Substitutions in a nanobody against a Simkania cupin

The target is a cupin type-2 domain-containing protein from Simkania: MEKRFHFQAMEWEPIKNKLSIRQVDGKNITILNAQFEKGCLVERHQHANEQVSYVLKGCLKGTVGENEYLLKEGDAILIPPNIPHDWKALEDTITLEVFSPTREKPQFND

The starting nanobody, numbered sequentially like the target, is: QVQLVESGGGLVQAGGSLRLSCAASGSGSNFSAMGWYRQAPGKQREVVATSFSDGNTNYADSVKGRFTISRDNDKNTVDLQMNNLKPEDTADYYCRAYLLGPGFHPYTYWGQGTQVTVSS

All structures here, and all verdicts on whether binding rises, falls or holds, are computed rather than measured.

Does the nanobody attach to the target better after G103N?

Prediction: No, less well. The binder's G103, in CDR3, only grazes target H45, Q46, H47 and R103, and with asparagine there the complex cannot be modelled with confidence. Asparagine may fit this turn poorly, though the faint contacts do not establish why.

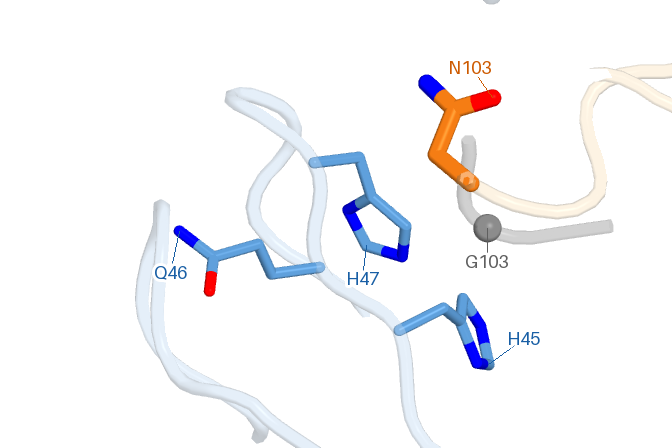
G103N beside target H45, Q46 and H47, with the old side chain gray, the new one orange and target residues blue, as in all the close-ups. Throughout, dashed lines are the polar contacts of just the one model drawn; the discussion ignores those that don't recur across predictions.

If only mutants that improve binding qualify, does F52A?

Prediction: It does not; binding drops sharply. In CDR2, the binder's F52 lies against target P14, K16 and N17. Alanine removes the ring, and no reliable binding arrangement emerges, suggesting that this broad contact anchors the nanobody.

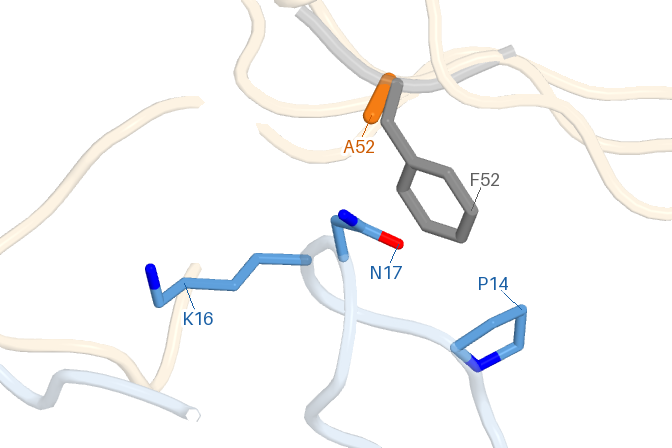
F52A laid onto the earlier design's pose, with target P14, K16 and N17.

Is binding preserved, improved or reduced following H105E?

Prediction: Greatly improved. The binder's H105, in CDR3, rests against target R103 and E104, hydrogen bonding to the former and to the backbone of the latter. Glutamate merely brushes R103, and binder P106 loses its contact with target I15. These losses do not explain the gain, though a negative charge may suit the nearby arginine. This mutant becomes the running best.

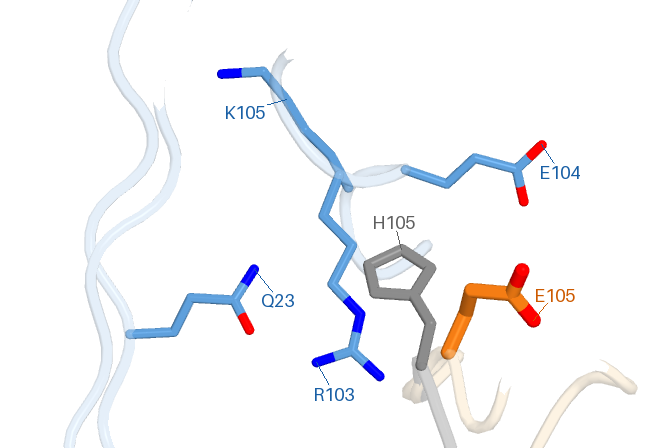
H105E with target Q23, R103, E104 and K105.

What is the expected outcome of N56A+N58K?

Prediction: Probably improved binding. In CDR2, alanine at 56 gives up most of the asparagine's contact with target N17. Position 58, previously without a steady partner, now forms a salt bridge to target E37, and binder Y107 gains contact with target K105. The charge pair is a plausible cause, but neither substitution is tested alone. Both join H105E in the running best.

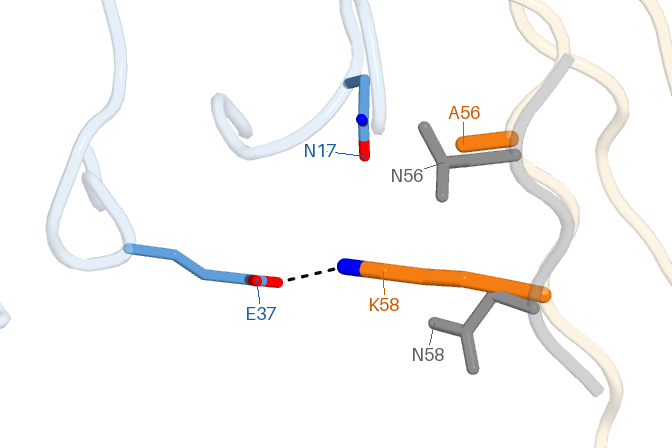
N56A+N58K with target N17 and E37.

Would the nanobody bind better or worse after R96M+Y98L+P106V?

Prediction: Much worse. Within CDR3, methionine loses R96's salt bridge to target E13, while leucine loses Y98's hydrogen bond to E13 and its packing there and on P14, keeping only I15. Valine at 106 touches target I15 instead of I21. The binder shifts, and its F104 leaves target K16, V42 and H45 for I15 and L32. Stripping partners from E13 may be costly, but the three effects cannot be separated.

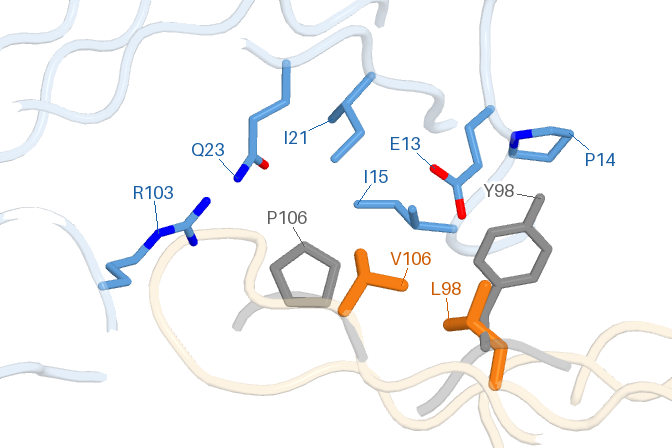
Y98L and P106V with target E13, P14, I15, I21, Q23 and R103.

Does F52A+K58Y+G103Q make the nanobody attach better?

Prediction: No, far less well. This mutant removes the ring against target P14, K16 and N17, takes away the charge paired with target E37, and enlarges the CDR3 glycine. No dependable model of the complex results. F52A is already very damaging alone, so little can be learned about the other two.

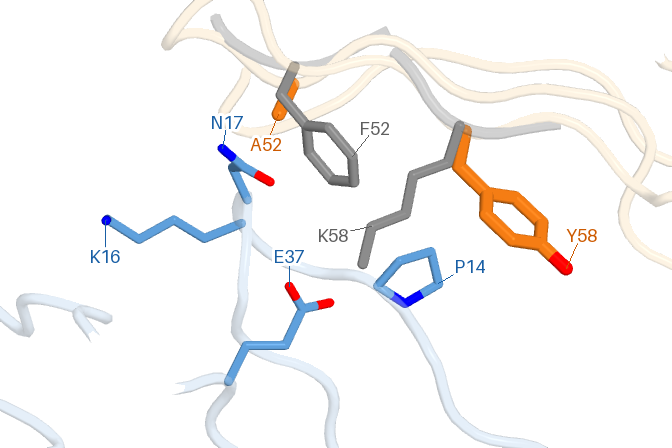
F52A and K58Y laid onto the earlier design's pose, with target P14, K16, N17 and E37.

Does Y107F qualify as an improvement?

Prediction: It does not; binding is flat. Either ring at this CDR3 position lies against target K105 and P106, so the hydroxyl appears dispensable. The running best keeps tyrosine.

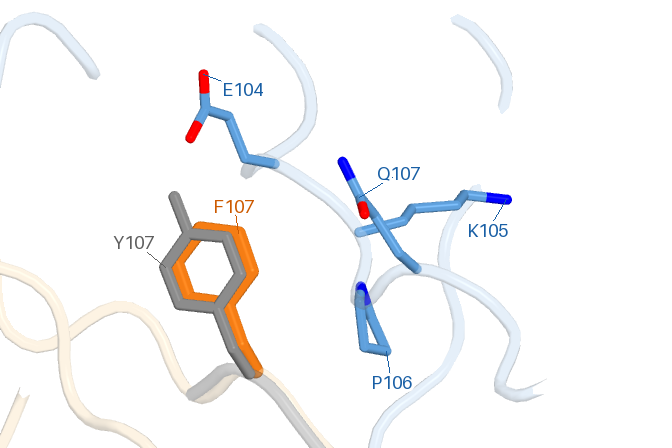
Y107F with target E104, K105, P106 and Q107.

Following K58R, is binding preserved, improved or reduced?

Prediction: Preserved. Arginine makes the same salt bridge to target E37 as lysine, suggesting that either positive side chain serves. The running best keeps lysine.

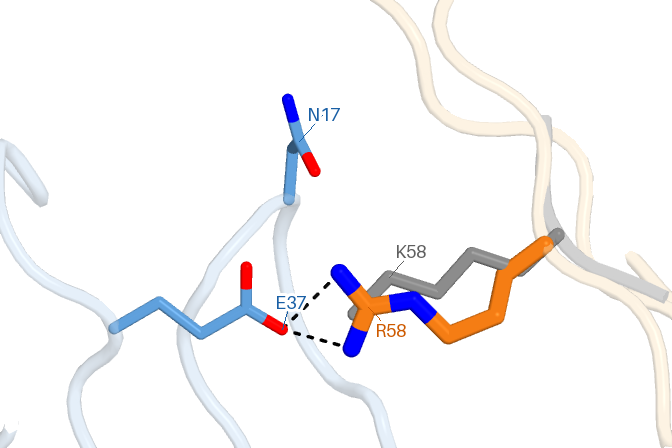
K58R with target N17 and E37.

What should be expected of F52L?

Prediction: Probably much diminished binding. Leucine is hydrophobic but lacks the flat face that binder F52 presents to target P14, K16 and N17. As with alanine, the binder cannot be placed confidently, so shape seems to matter as well as greasiness.

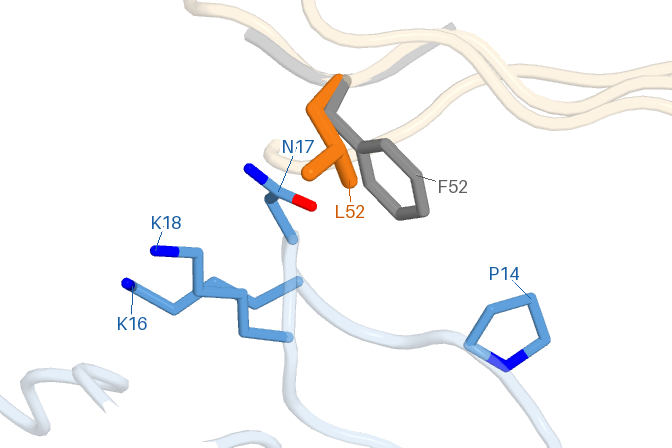
F52L laid onto the earlier design's pose, with target P14, K16, N17 and K18.

Would binding be better or worse after E105A?

Prediction: Worse, apparently. The binder's E105 only skims target R103 and E104, whereas alanine settles against R103, so closer contact does not explain the result. Glutamate now outperforms both histidine and alanine, consistent with a benefit from negative charge near that arginine.

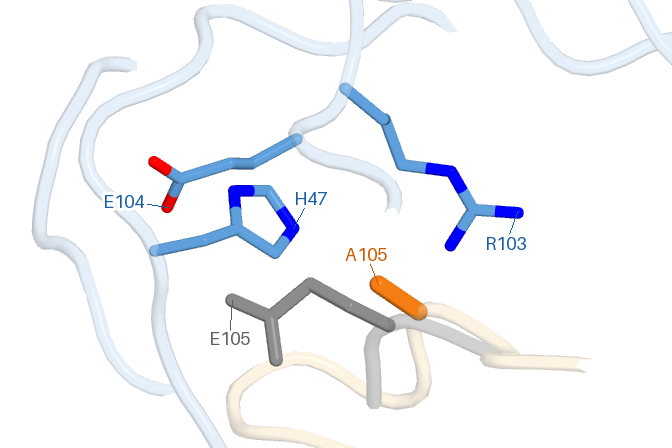
E105A with target H47, R103 and E104.

After P102E+P106I, does the nanobody attach better?

Prediction: No, much less well. In CDR3, P102 lightly touches target H45 and Q46, and glutamate packs against H45. Isoleucine at 106 trades target I21 for I15. The binder shifts: its Y98 loses target I15, and its F104 leaves target K16 and H45 for A34, F36 and E97. Replacing two prolines at once may reshape the loop, but neither substitution can be singled out.

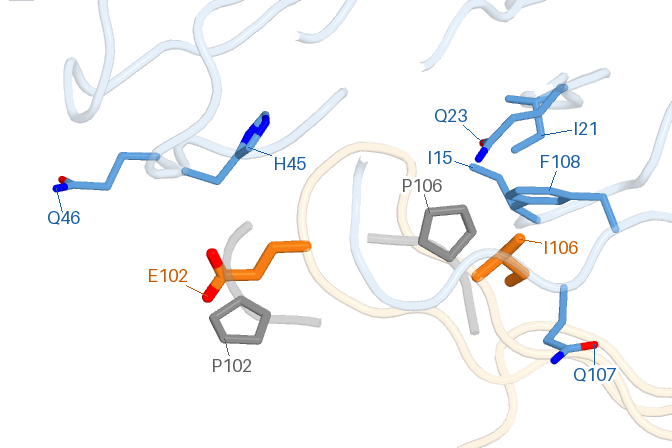
P102E+P106I with target I15, I21, Q23, H45, Q46, Q107 and F108.

Would F52H+F104N pass a test that demands improved binding?

Prediction: No; binding falls steeply. Histidine at 52 keeps the contacts with target P14, K16 and N17 and adds a hydrogen bond to the N17 backbone. In CDR3, F104 nestles among target K16, L19, V42 and H45, but asparagine retains only H45 and a backbone hydrogen bond to target R103. Binder Y37 and T50 pick up target E13 and P14, respectively. Vacating the largely hydrophobic pocket is the likelier cause, although histidine may contribute.

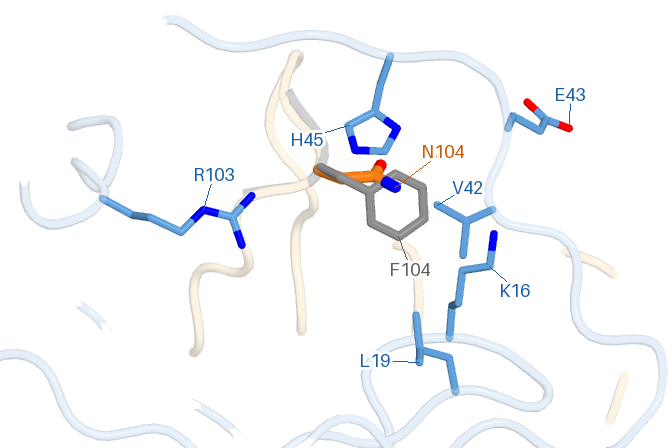
F104N with target K16, L19, V42, E43, H45 and R103.

Does S29K+G103D+Y107V preserve, improve or reduce binding?

Prediction: Binding is preserved. In CDR1, S29 has no steady partner, while lysine reaches target D110 with a salt bridge and the N109 backbone with a hydrogen bond. Aspartate at 103 packs against target H47, and its backbone hydrogen bonds to target R103. Valine at 107 keeps target P106 and exchanges K105 for F108.

Meanwhile, binder F104 loses its backbone bond to target R103, and binder E105 pairs with that arginine and bonds to target Q23, but approaches the like-charged D25. Gains and losses may cancel. Position 103 evidently can accept a side chain in this setting. The running best is unchanged.

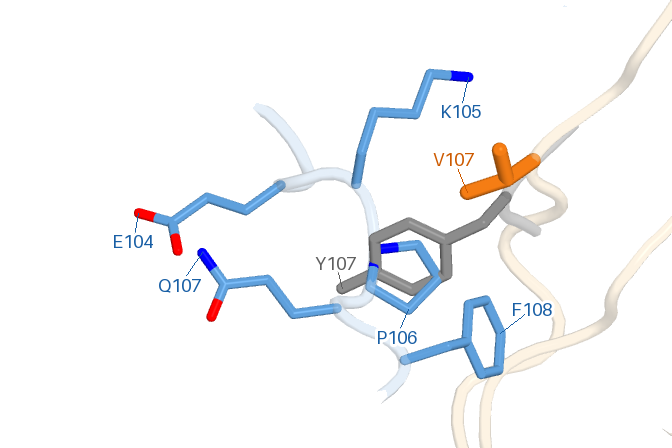
Y107V with target E104, K105, P106, Q107 and F108.

What is the likely outcome of D54S?

Prediction: Probably a large loss of binding. The binder's D54, in CDR2, packs against target N17 and hydrogen bonds to it, while the shorter, uncharged serine hardly reaches it. The carboxylate seems to be an important partner for that asparagine.

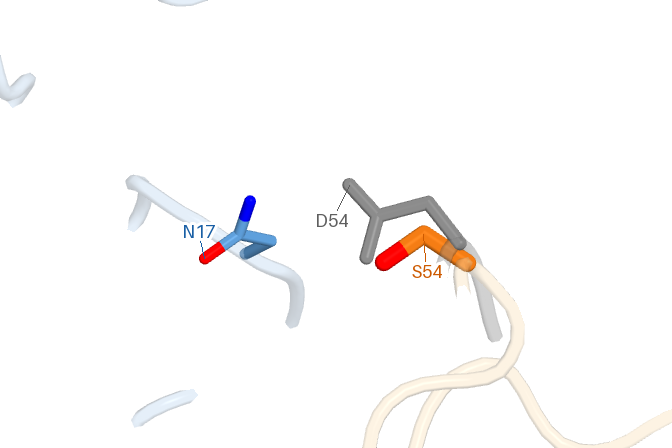
D54S with target N17.

Would the nanobody bind better or worse with T108G?

Prediction: Better. Neither residue at this CDR3 position steadily touches the target, so the effect is presumably indirect, perhaps through a more flexible backbone. Binder A33 gains target I15, V47 gains P14, and Y37 hydrogen bonds to E13, while binder Y98 loses target P14 and L100 loses I15. T108G joins the running best.

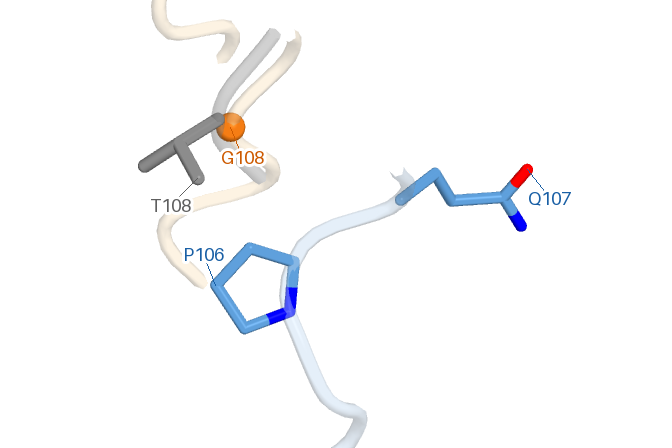
T108G with target P106 and Q107.

Does the nanobody attach better after Y98F+L100I+P106I?

Prediction: Yes, better. In CDR3, phenylalanine at 98 gives up the hydrogen bond to target E13 but still packs on E13 and I15, and regains P14. Isoleucine at 100 lies against target K16, as leucine did, and isoleucine at 106 keeps the proline's contacts with target I15 and I21. A snugger hydrophobic fit is plausible, though no one substitution can take the credit. P106I also appears in a much poorer mutant, so its company seems to matter. All three enter the running best.

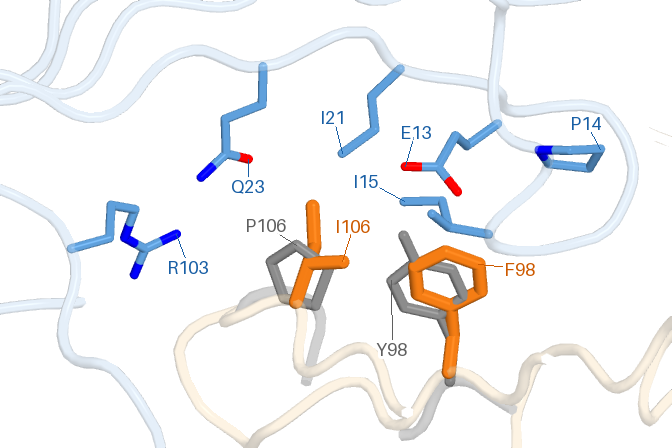
Y98F and P106I with target E13, P14, I15, I21, Q23 and R103.

The best design overall carries N56A+N58K+Y98F+L100I+H105E+P106I+T108G and is predicted to bind far better than the start, with a confidently modelled interface: QVQLVESGGGLVQAGGSLRLSCAASGSGSNFSAMGWYRQAPGKQREVVATSFSDGATKYADSVKGRFTISRDNDKNTVDLQMNNLKPEDTADYYCRAFLIGPGFEIYGYWGQGTQVTVSS

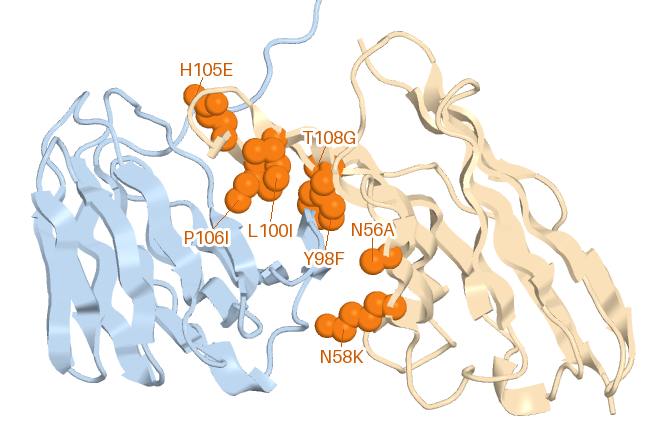
The whole final complex, with the target pale blue, the binder pale orange and the side chains that differ from the start as orange spheres.

The predictions favor a binder that covers the target's stretch from E13 to N17. On the binder, that means phenylalanine at 52 against target P14, K16 and N17, and aspartate at 54 to hydrogen bond with N17. Binder R96 and Y37 supply target E13 with a salt bridge and a hydrogen bond, an aromatic ring at 98 covers E13 to I15, and isoleucines at 100 and 106 meet target K16, I15 and I21. Binder F104 fills the pocket formed by target K16, L19, V42 and H45, although the evidence for positions 96 to 100, 104 and 106 comes only from combined substitutions.

Around this core, the predictions favor glutamate at binder position 105 near target R103, lysine or arginine at 58 facing target E37, and glycine at 108, with tyrosine and phenylalanine equally acceptable at 107. They disfavor alanine or leucine at 52, serine at 54, asparagine at 103, and combinations that deprive target E13 of its partners or take binder F104 out of its pocket.